A small protein that binds another must repay the cost of stripping water from both surfaces, by fitting nonpolar groups together and finding partners for the polar groups it buries. Here that problem was posed to a 63-residue minibinder by the bacterial cell division protein ZapC. All structures were computed, and every verdict on binding came from scoring those models, with nothing measured.

Target sequence: MKMAFRPTDSWRWYFDNEYDSLMLEISSEMLFRCNYASKILIPDVFDEFSFSVDDATAYYQFYNSCQSLVLTDSQKIELSINAIVAANFLKPQMPKSWYFSQQPMFFQPKVADVVSVNMQETGQKVCLLVVEAGENASLCIIAQPTFIAMNKTFYFSEAIKVMNDRLALVNSLAKTENSAVSENEQLALKAIS

Starting binder: QPEQTAEEFLAFLEKLLKREGGDSSFEAFIIKAYIEDAKEIISKDKKTSYKFDFFLKDKDKKQ

Predicted complex (target, then binder):
């Protein structure tokens, strides 16, 4: 594996009024539009600022965690970049734990954990990525394609704060997949179909 | 505003990959990931326009 990028002062965050979005300029010509509306972003995002070494470290931490997810490579990249934004640039969120069942076992989440919740009404398992771990509640982003539950749409990478007693550590489902076949090809085919 | 088709996006990405000059950079890795997405969309639904979160800087729109 080759380390493909080094943070430089040419990589920057800036807010774009036409897209109403925080943008990441990765090189002189490449832009990524982040998935959070201006109304939930902290005011600091409206000034131009550098992509930091800490941002790069966080990217790799999130991206490595995403390898266990059923997502395409592009989805994993997008989720990882949005995770940086969610971890650092969102206004405080209120917990929304009423959608989710209490888990039988408690654990203390850590940043970049892949976790799951169970929808209270249906039992449907939903994958999340932890971007900020609190003592009693954690900020997560939805780590699976957009879905509808309880008459509400839950969007890919949408931020949701969840009480820790609703979270279960995802450990064996993704790890039981055989890695001899390209995991990225398998996940890409599943995510597209 | 209409988004580009997957075919238009693929053509743009292949051109951009050629300019990046290889397959070892982080930028090239991102471009390749989106090329695979565009190819998959084309194989299933060639004419649907899509809004992509990754794109080239528009020199006329940005300051």
């Amino acid at each position: 594996m080759k380390m493909a990028f080094r943070p430089t002062d040419s990589w920057r965050w800036y807010f774009d009024n036409e897209y109403d979005s925080l943008m990441l300029e990765i090189s002189s010509e490449m832009l990524f539009r982040c998935n959070y509306a201006s109304k939930i972003l902290i005011p600091d995002v409206f000034d131009e600022f550098s992509f930091s070494v800490d941002d790069a470290t966080a990217y790799y931490q999130f991206y490595n965690s995403c390898q266990s997810l059923v997502l395409t490579d592009s989805q994993k990249i997008e989720l990882s970049i949005n995770a940086i934004v969610a971890a650092n640039f969102l206004k405080p969120q209120m917990p929304k734990s009423w959608y989710f069942s209490q888990q039988p076992m408690f654990f203390q989440p850590k940043v970049a954990d892949v976790v799951s919740v169970n929808m209270q009404e249906t039992g449907q398992k939903v994958c999340l990525l932890v971007v900020e771990a609190g003592e009693n509640a954690s900020l997560c982003i939805i780590a699976q394609p957009t879905f509808i539950a309880m008459n509400k749409t839950f969007y890919f990478s949408e931020a949701i704060k969840v009480m820790n007693d609703r979270l279960a550590l995802v450990n064996s489902l993704a790890k039981t997949e055989n890695s001899a076949v390209s995991e990225n090809e398998q996940l890409a085919l599943k995510a597209i179909s | 505003q209409p988004e580009q088709t997957a075919e238009e996006f693929l053509a743009f990405l292949e051109k951009l990959l050629k300019r990046e000059g290889g397959d070892s950079s982080f930028e090239a890795f991102i471009i390749k990931a989106y090329i695979e997405d565009a190819k998959e969309i084309i194989s299933k639904d060639k004419k649907t326009s899509y809004k992509f979160d990754f794109f080239l800087k528009d020199k006329d729109k940005k300051q």

The first step made the edit F55V in the binder's strand. Phe55 had no assignable contacts, since the starting design could not be placed reliably on the target. The edit was predicted to be beneficial, and the variant became the incumbent, the design against which the next was judged. Val55 lay against the target's Tyr19 and formed a main-chain hydrogen bond with its Leu31. Valine's preference for extended structure may have helped the strands pair.

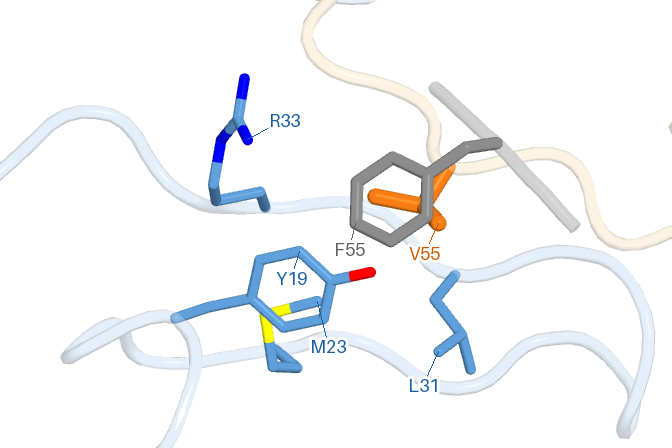
F55V beside the target's Tyr19, Met23, Leu31 and Arg33, with the old side chain gray, the new one orange and target residues blue. Dashes in these pictures mark polar contacts in a single prediction; the text goes by what most predictions agree on, which may be fewer bonds.

The second step combined E27K and I31L in the binder's second helix. Glu27 had rested on the target's Ile26 and Met30, and Ile31 on Met30. The pair was predicted to be strongly beneficial and was carried forward. Lys27 formed a salt bridge with the target's Glu29 while still touching Met30, Leu31 had no consistent partner, and the binder's Phe26 and Phe29 reached the target's Ala4. Reversing a charge near an acid was a plausible source of the gain, though neither edit was tested alone.

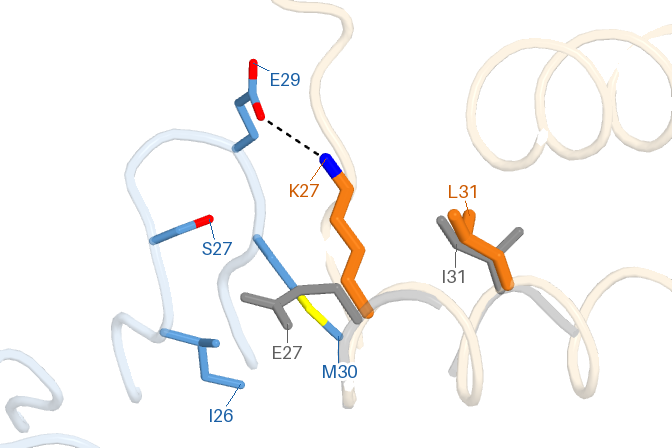
E27K and I31L near the target's Ile26, Ser27, Glu29 and Met30.

Next came S24D and F26L. The binder's loop residue Ser24 had only grazed the target's Ala4, whereas Phe26 had hydrogen-bonded to the Ala4 backbone and nestled among Ala4, Phe5, Trp11, Ile26 and Ile77. The predicted effect was strongly deleterious. Both new residues bonded to the Ala4 backbone, but Leu26 now lay against Met3, Trp11 and Tyr59, and the binder's Tyr34 and Asp53 lost hydrogen bonds to the target's Glu78. The cost may therefore have spread well beyond the edited positions.

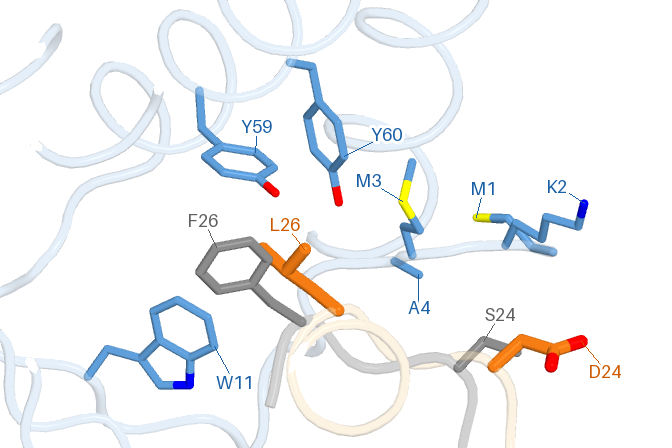
S24D and F26L, with the designs superposed, near the target's Met3, Ala4, Trp11 and Tyr59.

The fourth step paired F29H with D53P. The binder's Phe29 had covered the target's Ala4 and Ile77. Asp53 had touched Phe32, sat close to the like-charged Glu78, and hydrogen-bonded to Arg33, Glu78 and Asn82. This combination was predicted to be strongly deleterious. His29 bonded to the target's Tyr59 and touched Tyr63 and Ile77, while Pro53 kept the main-chain link to Arg33 but not the bonds to Glu78 and Asn82. Those losses, or the loosening of the binder's Phe26 from Ala4 and Ile77, may have outweighed removing the repulsion.

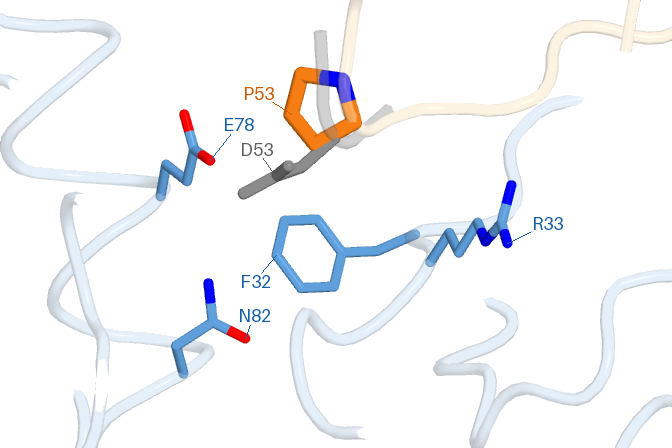
D53P beside the target's Phe32, Arg33, Glu78 and Asn82.

F29H was then made alone, replacing the same ring over the target's Ala4 and Ile77. It was predicted to be deleterious, though less so than with D53P, implying that the proline had added a cost of its own. His29 again bonded to Tyr59, and the binder's Phe26 again stopped leaning on Ala4 and Ile77. A new hydrogen bond apparently did not repay setting a polar ring in largely nonpolar surroundings.

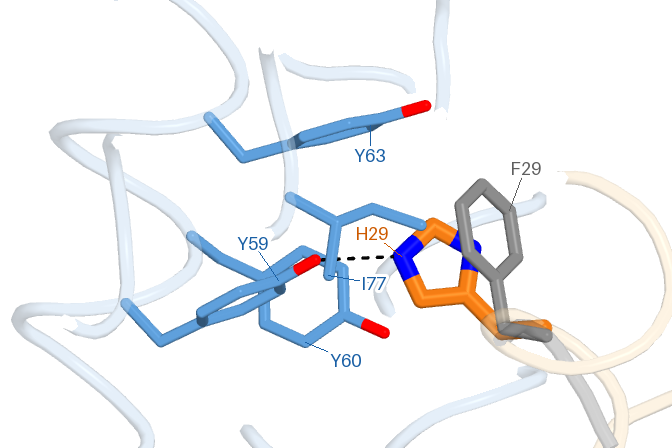
F29H, with the designs superposed, among the target's Tyr59, Tyr60, Tyr63 and Ile77.

The sixth step joined F26L and D53P, replacing the ring beside the target's Phe5 and Trp11 and the acid beside its Glu78. The models predicted a deleterious result. Leu26 touched Trp11 and Tyr59 but not Phe5, Ile26 or Ile77, and Pro53 again lacked the bonds to Glu78 and Asn82. Either edit could have been responsible.

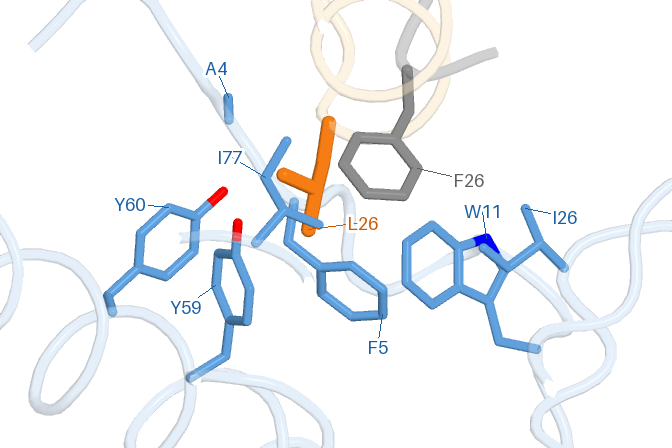
F26L among the target's Ala4, Phe5, Trp11, Ile26, Tyr59 and Ile77.

In the seventh step, F26L was accompanied by Y34F. Phe26 had occupied the nonpolar patch around the target's Trp11, while the binder's Tyr34 had rested on Ser74 and hydrogen-bonded to Glu78. The pair was predicted to be strongly deleterious, and no trustworthy pose emerged. Losing the tyrosine hydroxyl may have compounded a poor fit of leucine, but there were no contacts to check this against.

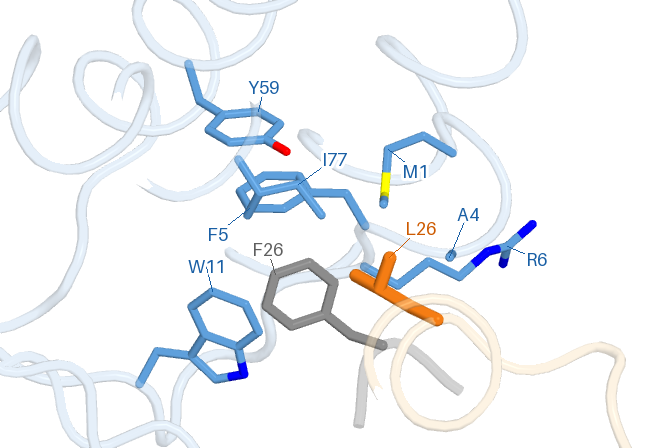
F26L, with the designs superposed, near the target's Ala4, Phe5, Trp11, Tyr59 and Ile77.

The eighth step introduced D37K and F54L. The binder's helical Asp37 had hydrogen-bonded to the target's Ser74, and its strand residue Phe54 had lain among Ile26, Met30, Phe32, Ile77 and Ile81. Predicted to be beneficial, these edits gave a new incumbent. The pose shifted: Lys37 leaned on Ser74, Leu54 retained only Met30, and the binder's Gln1 and Pro2 reached Tyr19. The thinner packing did not explain the gain, although lysine may have better suited a helix bearing the target's Asp73 and Glu78.

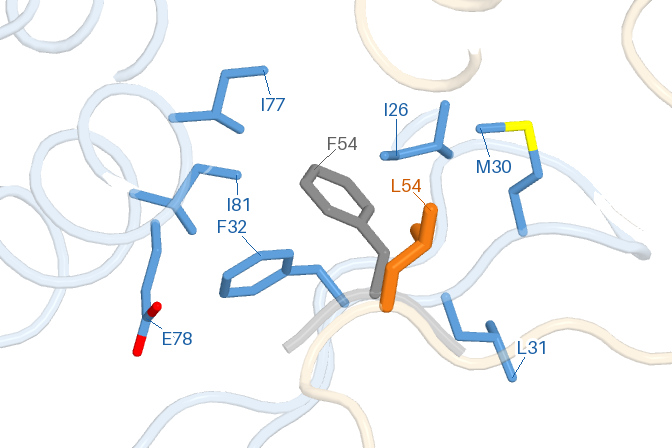
F54L among the target's Ile26, Met30, Phe32, Ile77 and Ile81.

Q1M and D53P followed. At the binder's tip, Gln1 had touched the target's Tyr19 and hydrogen-bonded to Arg33, while Asp53 had paired with the Arg33 backbone and abutted Glu78. The prediction was strongly deleterious. Met1 lay on Glu18 and Tyr19, Pro53 added contact with Phe32, and the binder's Pro2 and Lys37 left Tyr19 and Ser74, respectively. Proline may have constrained its loop unfavorably, but the contacts hardly accounted for so large a cost.

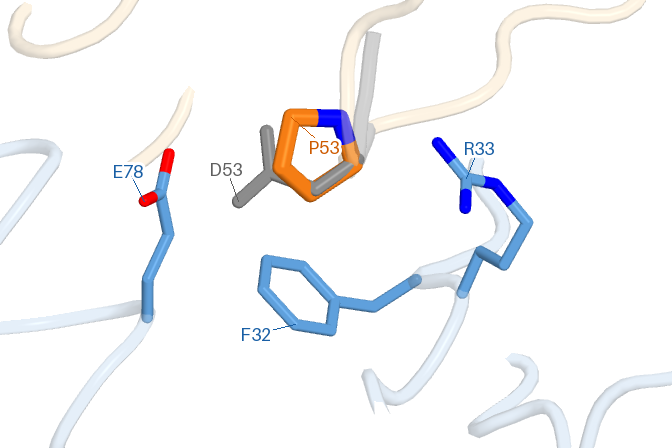
D53P beside the target's Phe32, Arg33 and Glu78.

The tenth step made two loop edits, P2S and D58T. The binder's Pro2 had rested on the target's Tyr19, and Asp58 had lacked a regular partner. Together they were predicted to be deleterious. Ser2 stayed on Tyr19, though Gln1 left it, and Thr58 merely brushed the target's Glu29. Serine perhaps offered the aromatic ring a poorer, more flexible surface than proline had.

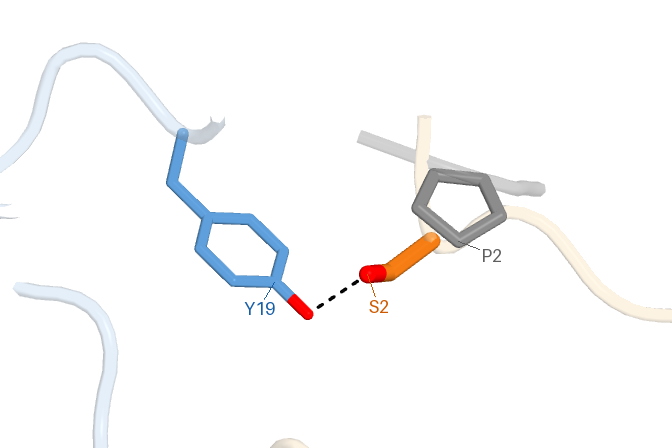
P2S beside the target's Tyr19.

V55W then enlarged the binder strand residue that had touched the target's Tyr19 and Leu31. This edit was predicted to be deleterious. Trp55 kept those partners and the main-chain bond and also reached Met23 and Arg33, but the binder's Pro2 left Tyr19 and its Lys51 lost a hydrogen bond to Arg33. Taken with the earlier phenylalanine, this suggested that a bulky ring here disturbed its neighbors.

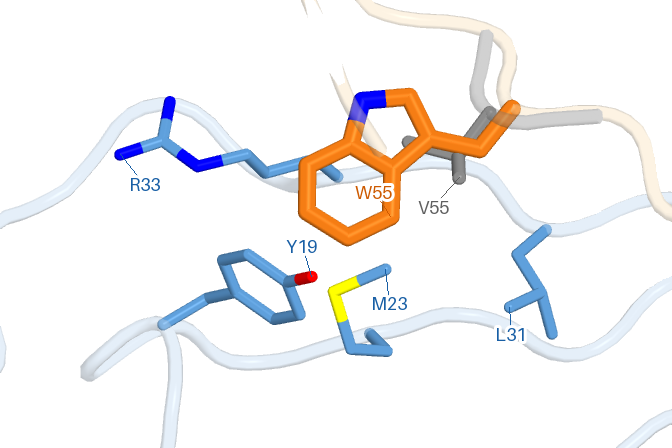
V55W among the target's Tyr19, Met23, Leu31 and Arg33.

The twelfth step coupled D53P with K59L. Asp53 had adjoined the target's Arg33 and Glu78, and the binder's Lys59, in the trailing loop, had lain against Glu29. A deleterious effect was predicted. Pro53 touched Phe32 and Glu78, Leu59 remained on Glu29, and the binder's Tyr34 regained a hydrogen bond to Glu78. The contacts revealed no clear cause, though the proline or the loss of positive charge beside an acid could have contributed.

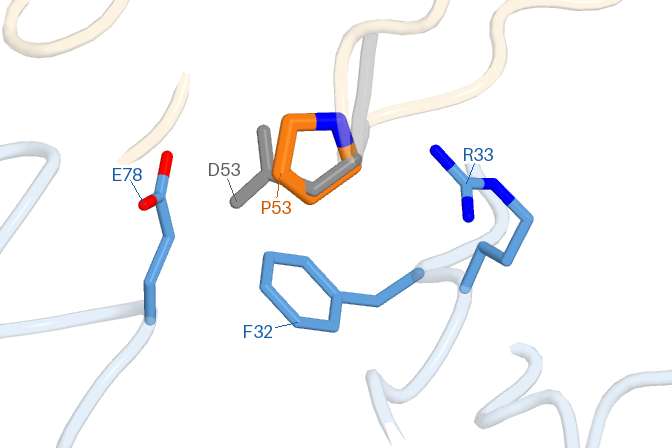
D53P near the target's Phe32, Arg33 and Glu78.

Q1R and S25Q came next, replacing the binder's glutamine on the target's Tyr19 and Arg33 and a loop serine that had scarcely met Ala4. The pair was predicted to be neutral, and the incumbent stayed. Neither Arg1 nor Gln25 made a lasting contact, which suggested that the interactions of Gln1 were dispensable.

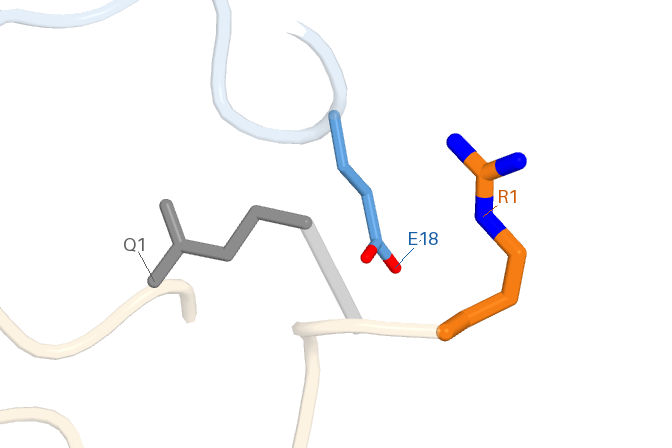
Q1R, with the designs superposed, near the target's Glu18.

The fourteenth step combined F26V and D53I. In the incumbent's pose, Phe26 had touched the target's Phe5, Trp11 and Tyr59, and Asp53 still sat against Glu78. These edits were predicted to be beneficial and were retained. Val26 kept the aromatic partners, added Met3 and Ala4, and bonded to the Ala4 backbone, as did the binder's Ser24. Ile53 covered Phe32 and Glu78 and preserved the Arg33 pairing. Compact valine may have let the target's N-terminal segment draw closer, while isoleucine may have removed the repulsion without proline's backbone restrictions. Their shares could not be separated.

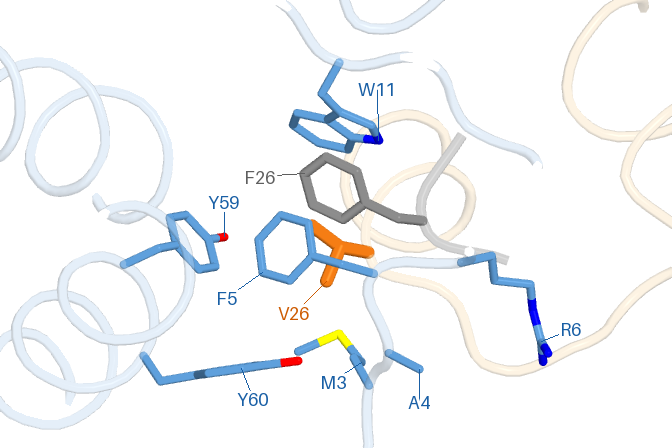
F26V among the target's Met3, Ala4, Phe5, Trp11 and Tyr59.

K51R and K57P then altered the loops flanking the binder's strand. Lys51 had hydrogen-bonded to the target's Arg33, and Lys57 had touched Leu31 and paired with the Glu29 backbone. The result was predicted to be strongly deleterious, with no dependable pose. Proline lacks an amide hydrogen and may have broken the strand pairing, though Arg51 could not be excluded as a cause.

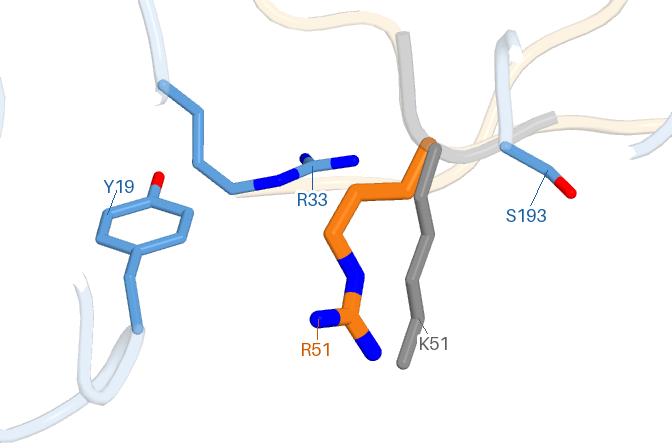
K51R, with the designs superposed, near the target's Tyr19, Arg33 and Ser193.

The sixteenth step made S25E and E36K. The binder's Ser25 had rested on the target's Arg6, and its helical Glu36 had lain near the like-charged Asp73. Although both edits offered complementary charges, they were predicted to be deleterious. Glu25 made only glancing contact with Arg6, Lys36 found no stable partner, and the binder's Ser24 and Val26 lost their main-chain bonds to Ala4. Established hydrogen bonds had apparently been traded for salt bridges that never formed.

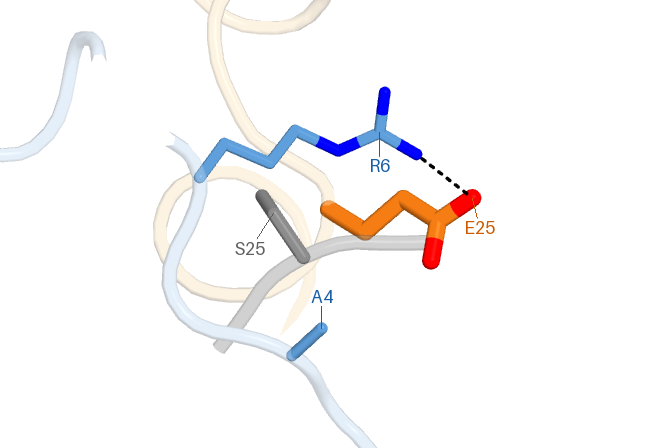
S25E beside the target's Ala4 and Arg6.

The best design overall was thus the incumbent from the fourteenth step, carrying F26V, E27K, I31L, D37K, D53I, F54L and F55V. It had a confidently modelled interface and was predicted to bind far better than the start.

Final binder: QPEQTAEEFLAFLEKLLKREGGDSSVKAFILKAYIEKAKEIISKDKKTSYKFILVLKDKDKKQ

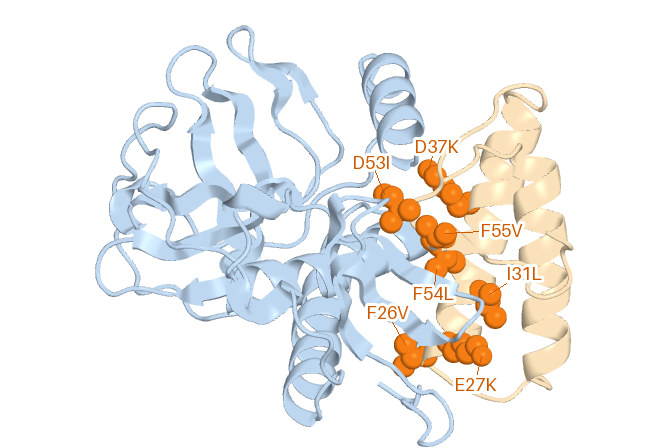
The whole final complex, with the target pale blue, the binder pale orange and the side chains that differ from the start as orange spheres.

The predictions favored a binder that paired its backbone with the target's in two regions: positions 53, 55 and 57 with Arg33, Leu31 and Glu29, and positions 24 and 26 with Ala4. Position 55 preferred valine to a large ring, and the best design had isoleucine at 53 and leucine at 54. Along the binder's second helix, the models favored a nonpolar face, with Val26 against the target's Phe5, Trp11 and Tyr59, Phe29 against Tyr63 and Ile77, and Ile30 against Trp11 and Ile77. Tyr34 supplied a hydrogen bond to the target's Glu78. Lysines at 27 and 37 arrived in beneficial pairs, although it was the binder's Arg19 that finally held the salt bridge to the target's Glu29.

The predictions argued directly against histidine at binder position 29 and tryptophan at 55. Leucine at 26 and proline at 53 or 57 also appeared worth avoiding, though they were seen only alongside other edits. Neither extra contacts nor complementary charges were favored when they came at the expense of main-chain hydrogen bonds.